The target is PTS system transporter subunit IIB: MNKKIVAVCESERSLNSLKMAANDLGFDLVYEIQENDNIKNELSIYDIEDASIVLFVTSDSIESIEKIDRFIDREFYEVDPKYIIEDAKSIVSEILIDLN

The starting nanobody, numbered sequentially along its chain: QLQLVESGGGLVQPGGSLRLSCEASGFTISDDSNGWYRQAPGKQRELVAFIRDDGSTDYADSVKGRFTISRDNAKNTVYLQMNSLRPEDTAIYYCAASIKREPFILYYWGKGTPVTVSS

In silico complex, binder last:
Amino acid sequence: MNKKIVAVCESERSLNSLKMAANDLGFDLVYEIQENDNIKNELSIYDIEDASIVLFVTSDSIESIEKIDRFIDREFYEVDPKYIIEDAKSIVSEILIDLN
Amino acid sequence: QLQLVESGGGLVQPGGSLRLSCEASGFTISDDSNGWYRQAPGKQRELVAFIRDDGSTDYADSVKGRFTISRDNAKNTVYLQMNSLRPEDTAIYYCAASIKREPFILYYWGKGTPVTVSS
């Protein structure tokens, strides 16, 4: 079984960058997209519990308990989408180092 | 390795006081934001108190005037002084940190310390 990244993204552009990085690093990626207070492809609790990395690709999401309620039994990372668009592989690699 | 270890919970009578402590390991608490959250049985976890890197604080309306969050940087510890406790303050209390790791922020949670306010 590949290790799994669970991601919350604000856009398809940052999601696509993250997909490429996950593939390059040998991770499965499960994701949801949060736009305009809507959730597309909502993650299950089982996906979140099973993840190696939980990542919010957002600029400003943590102020609302509603956005993070499903995730608060897990440590998680937040990164501005511009850094993921620029070099998602570097960011995921840095997170893996930080976890260890 | 990161750790947040809460202590100081327990059983207390209404009107009593408790001081919760949250000791951090693996990072320096002084330049980050820290908070206390609580979760009562069957309820969603809620923010109780928050202290920012500049020392400014925020509190839930239900605890304003009764609870005080503080930090002791020399001990790498965050405190929650809880006075005038009420039965509705019964919950598991969790310490949380938002740790700056440019270019990302790590959000980390303690395992919680139970507080019961009952006669």

All structures and outcomes here are computed predictions, and none has been measured in a lab.

## Mutant 1: position 107

The mutation is Y to N at position 107 in the binder's CDR3. The tyrosine lies against target I62, F76 and E78, hydrogen bonding to E78 and, backbone to backbone, to F76. Predicted affinity is essentially unchanged, so the starting design remains the parent. Asparagine loses I62 but keeps both hydrogen bonds, which suggests the large ring is dispensable.

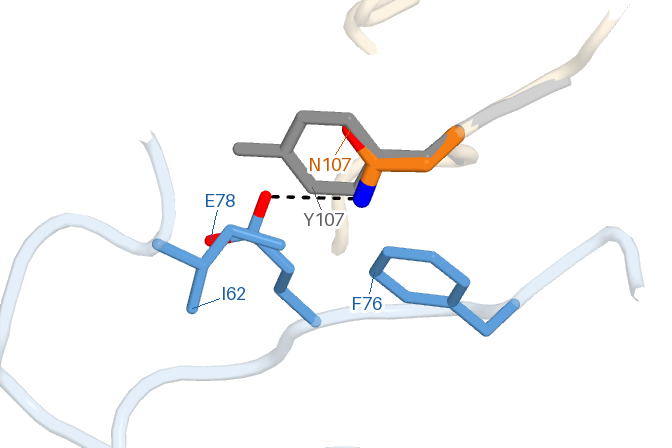
Y to N at position 107, with the old side chain gray, the new one orange, and target I62, F76 and E78 blue. The close-ups each come from a single predicted structure, whose polar contacts are dashed; the discussion ignores those that don't recur across predictions.

## Mutant 2: position 106

L to D at position 106 replaces a CDR3 leucine resting on target Y77. This is expected to hurt. Aspartate still meets Y77, but the binder shifts and its Y107 loses the backbone bond to target F76. A charge is probably a poor substitute for a nonpolar group against this ring.

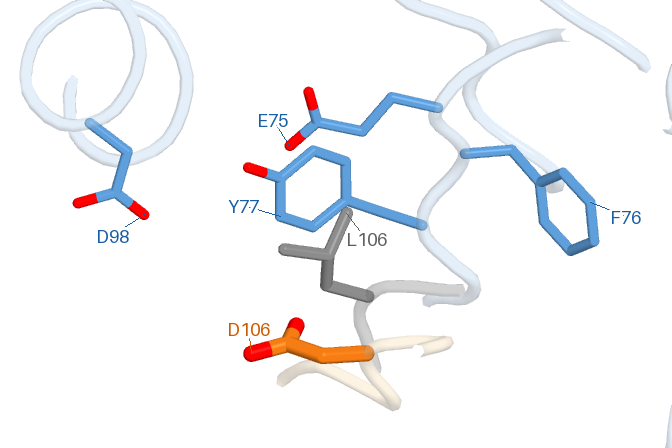
L to D at position 106, with target E75, F76, Y77 and D98.

## Mutant 3: positions 103 and 106

P to V at position 103 comes with L to I at position 106. In the parent, the CDR3 proline touches target Y83 and I91, and the leucine touches target Y77. Predicted affinity is lower. Both replacements keep the same partners, so the contacts don't explain the drop, and neither mutation can be singled out.

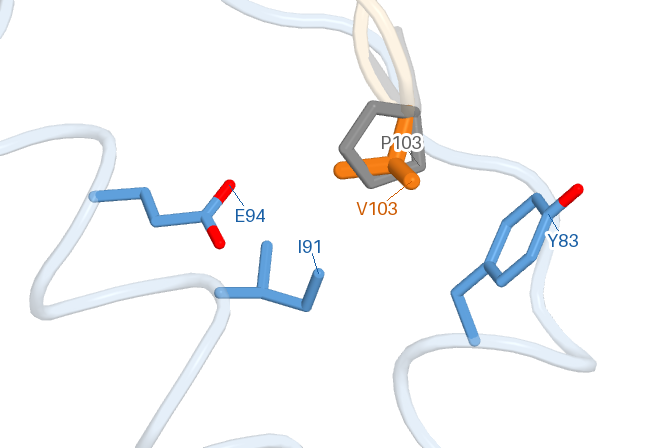
P to V at position 103, near target Y83, I91 and E94.

## Mutant 4: positions 103 and 106

P to M at position 103 and L to W at position 106 enlarge the residues facing target Y83 and I91, and Y77, respectively. The pair is predicted to impair binding. Those contacts survive, and binder I105 and Y107 even gain partners. The bulkier groups may fit less comfortably, but the contacts reveal no clear cause.

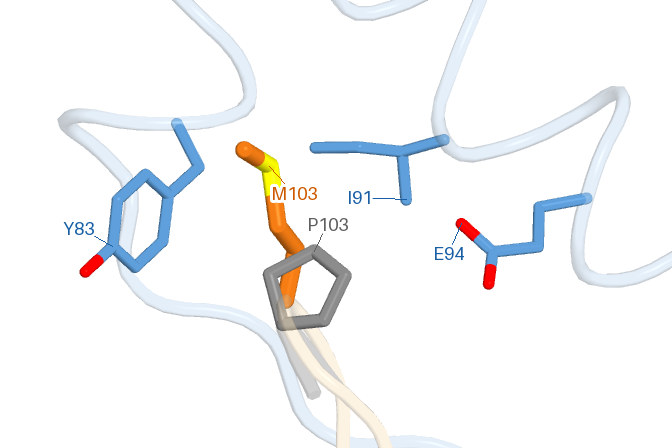
P to M at position 103, near target Y83, I91 and E94.

## Mutant 5: position 105

I to V at position 105 trims a CDR3 residue whose backbone hydrogen bonds to that of target E78. Expected binding stays about level, and the parent is kept. Valine preserves the bond, and binder W109 adds one to the backbone of target R74. A residue working through its main chain can plausibly spare a carbon.

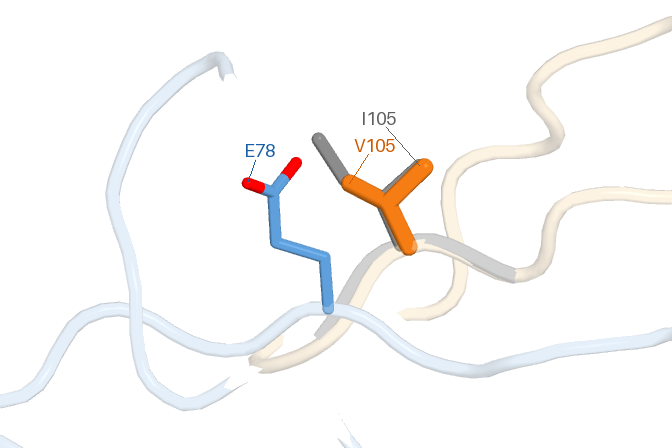
I to V at position 105, beside target E78.

## Mutant 6: position 104

F to N at position 104 removes a CDR3 ring nestled among target Y77, V79, E94, I95 and D98. The mutant has lower predicted affinity. Asparagine reaches only V79 and I95, and seems too small and polar to cover this partly hydrophobic patch.

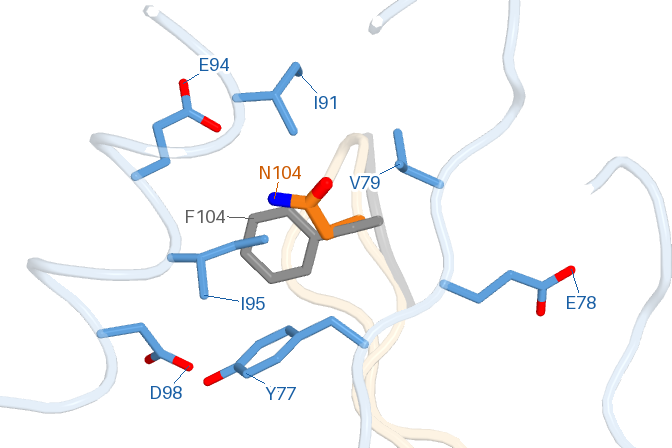
F to N at position 104, among target Y77, V79, E94, I95 and D98.

## Mutant 7: position 101

R to N at position 101 replaces the CDR3 arginine that forms a salt bridge with target D98. The swap is expected to hurt. Asparagine finds no lasting partner, and binder F104 loses touch with target V79 and D98. The arginine may therefore help seat the loop as well as pair charges.

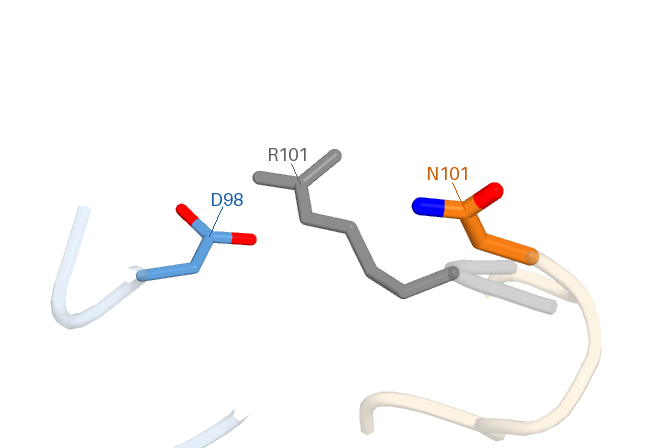
R to N at position 101, with target D98.

## Mutant 8: position 104

F to H at position 104 offers a smaller, more polar ring to the patch around target Y77, V79 and I95. Predicted affinity comes out lower. The binder repositions, and histidine meets target Y83 and I91 instead. Aromatic character alone apparently cannot hold the original site.

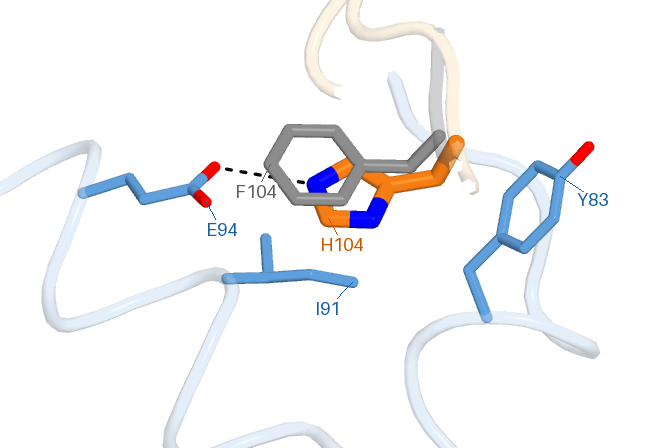
F to H at position 104, with the old binder laid onto the new pose near target Y83, I91 and E94.

## Mutant 9: positions 101 and 107

R to N at position 101 is combined with Y to R at position 107, removing the salt bridge to target D98 and the ring against target I62, F76 and E78. Predicted affinity is far lower. No reliable binding arrangement emerges, so there are no contacts to interpret. The position 101 mutation alone costs less, suggesting that the new arginine adds to the damage.

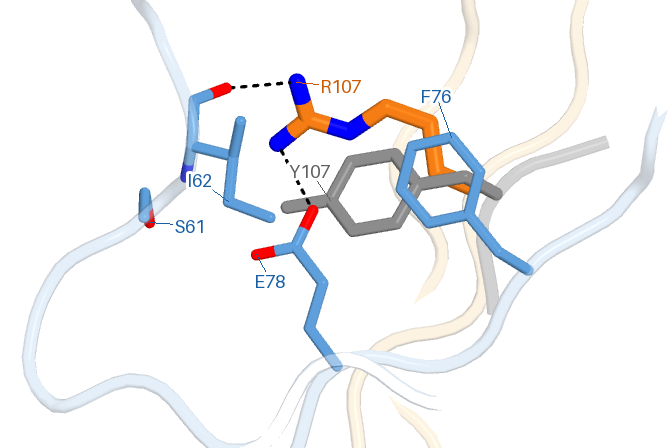
Y to R at position 107, near target S61, I62, F76 and E78.

## Mutant 10: positions 104 and 106

F to S at position 104 and L to V at position 106 shrink both residues that touch target Y77, the first of which also covers target V79 and I95. Together they are predicted to impair binding severely. The binder's placement becomes uncertain, plausibly because so much nonpolar surface is gone.

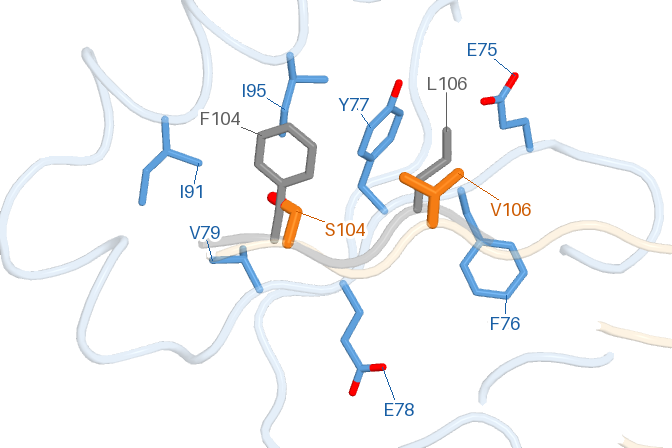
F to S at position 104 and L to V at position 106, around target Y77, V79 and I95.

## Mutant 11: positions 106 and 108

L to P at position 106 and Y to S at position 108 alter the CDR3 residues lying on target Y77 and E75, respectively. This is expected to hurt badly, and the complex cannot be modelled with confidence. Proline might distort the stretch that pairs with the target's backbone, though losing the tyrosine could also matter.

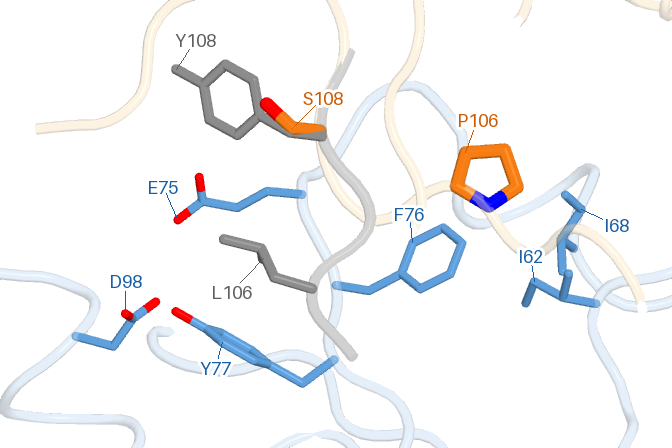
L to P at position 106 and Y to S at position 108, laid onto the parent's pose near target E75, F76 and Y77.

## Mutant 12: positions 101 and 104

R to H at position 101 and F to W at position 104 change the salt bridge partner of target D98 and the ring over target Y77, V79 and I95. Predicted affinity holds roughly steady, and the parent stays. Histidine makes no persistent contact, while tryptophan touches all four of those residues. The larger ring may offset the missing salt bridge, but it is not tested alone.

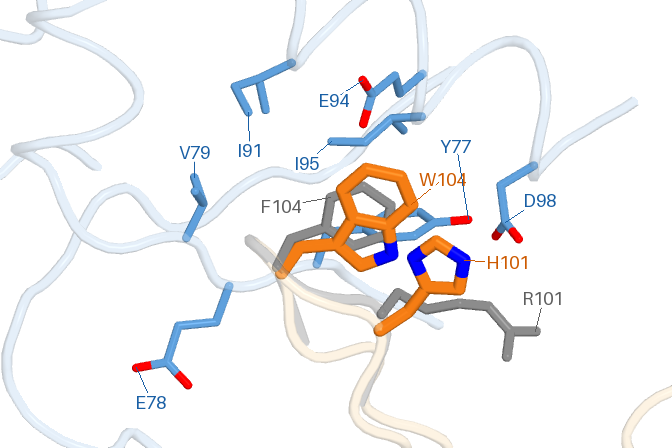
R to H at position 101 and F to W at position 104, with target Y77, V79, I95 and D98.

## Mutant 13: position 107

Y to H at position 107 revisits the ring against target I62, F76 and E78. It is predicted to improve binding, and this mutant becomes the parent. Histidine keeps both hydrogen bonds but packs only against F76, while binder I105 now leans on target E78. Since asparagine is neutral here, a compact polar ring may fit better than either an amide or a phenol.

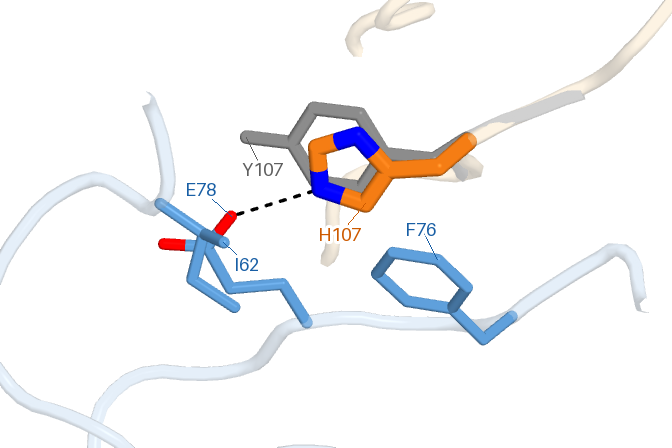
Y to H at position 107, with target I62, F76 and E78.

## Mutant 14: position 106

L to D at position 106 again replaces the leucine on target Y77, now alongside binder H107. Predicted affinity is much lower than the new parent's. Aspartate has no stable contact, and binder F104 loses target D98, although some contacts form elsewhere. An acid is probably unwelcome on this already acidic surface.

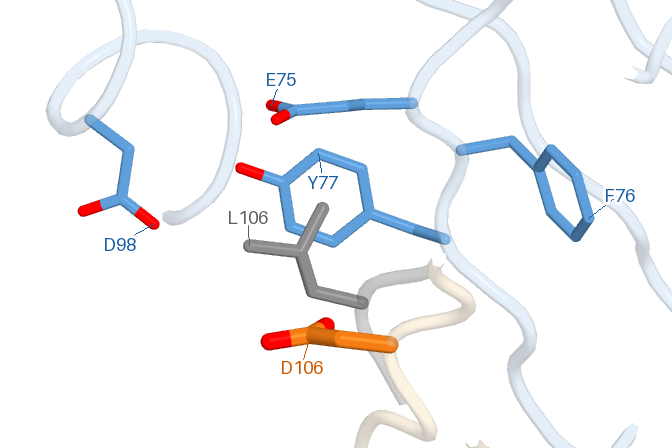
L to D at position 106, near target E75, F76, Y77 and D98.

## Mutant 15: position 52

R to L at position 52 changes a CDR2 residue with no consistent target contact. No real effect on binding is expected, and the mutation is not kept. Leucine does not engage the target either, which likely explains the indifference.

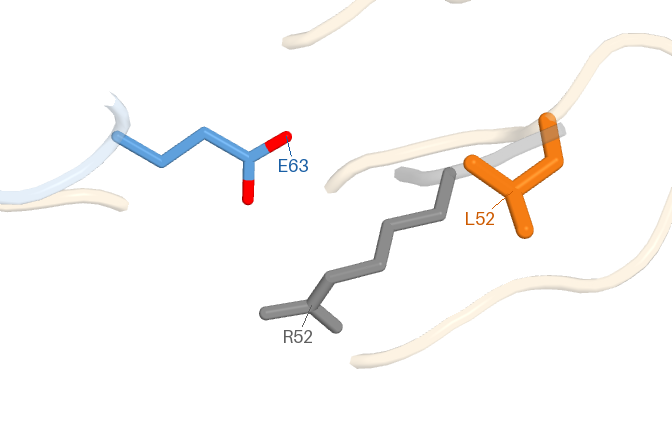
R to L at position 52, with target E63.

## Mutant 16: position 50

F to R at position 50 replaces a CDR2 ring that sits against target E63. Predicted affinity is higher, and the mutation joins H107 in the parent. Arginine forms a salt bridge with E63, and the binder's framework Q44 picks up target D69. A positive charge likely suits the carboxylate better than a nonpolar ring does.

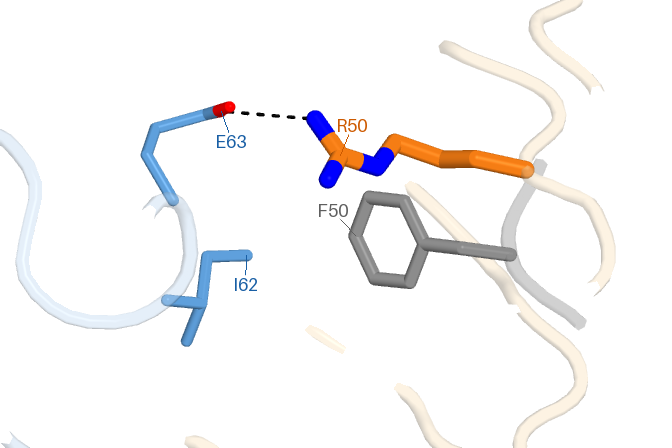
F to R at position 50, beside target I62 and E63.

## Mutant 17: positions 34 and 103

N to Q at position 34 accompanies P to H at position 103. The CDR1 asparagine has no regular target partner, while the proline rests on target Y83 and I91. The pair is expected to help, and both are kept. Histidine retains those contacts and adds a hydrogen bond to target E94, and binder R45 gains target I65. Glutamine remains unengaged, so the new bond is a plausible cause, but neither mutation is tested separately.

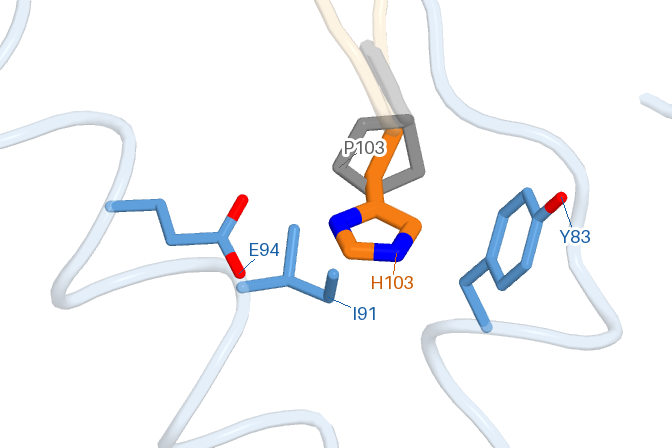
P to H at position 103, with target Y83, I91 and E94.

## The resulting design

Mutant 17 is the best overall, carrying Q34, R50, H103 and H107, with far higher predicted affinity than the start.

Its sequence: QLQLVESGGGLVQPGGSLRLSCEASGFTISDDSQGWYRQAPGKQRELVARIRDDGSTDYADSVKGRFTISRDNAKNTVYLQMNSLRPEDTAIYYCAASIKREHFILHYWGKGTPVTVSS

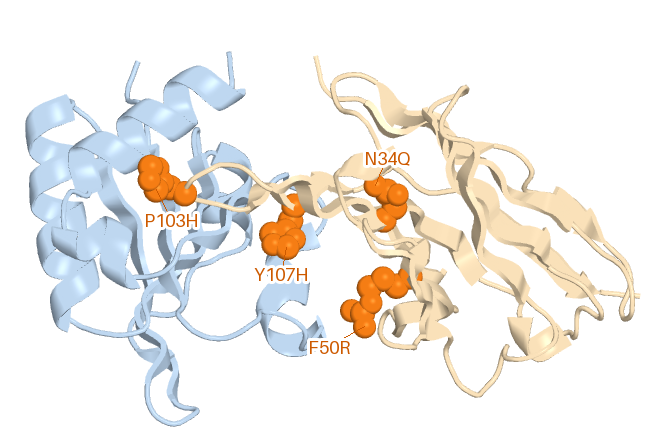
The whole final complex, with the target pale blue, the binder pale orange and side chains that differ from the start as orange spheres.

## What the target wants

The predictions favor an interface carried by CDR3, with the backbone at binder positions 105 and 107 paired to target E78 and F76. Position 104 needs a large hydrophobic ring over target Y77, V79 and I95, and leucine is the best residue tried at 106. The binder's framework R45 and W109 add packing around target I65, I68 and I72.

Around that core, the models prefer partners for the target's acids: arginine at 101 for D98, arginine at 50 for E63, and histidine at 107 for E78. Histidine at 103 reaches target E94, though its benefit is seen only together with binder Q34. Valine at 105 and leucine at 52 are tolerated.

The predictions argue against small or polar residues at 104, aspartate at 106, and giving up the salt bridge at 101 without compensation. Arginine at 107, proline at 106 and serine at 108 also look risky, although each appears only in a double mutant.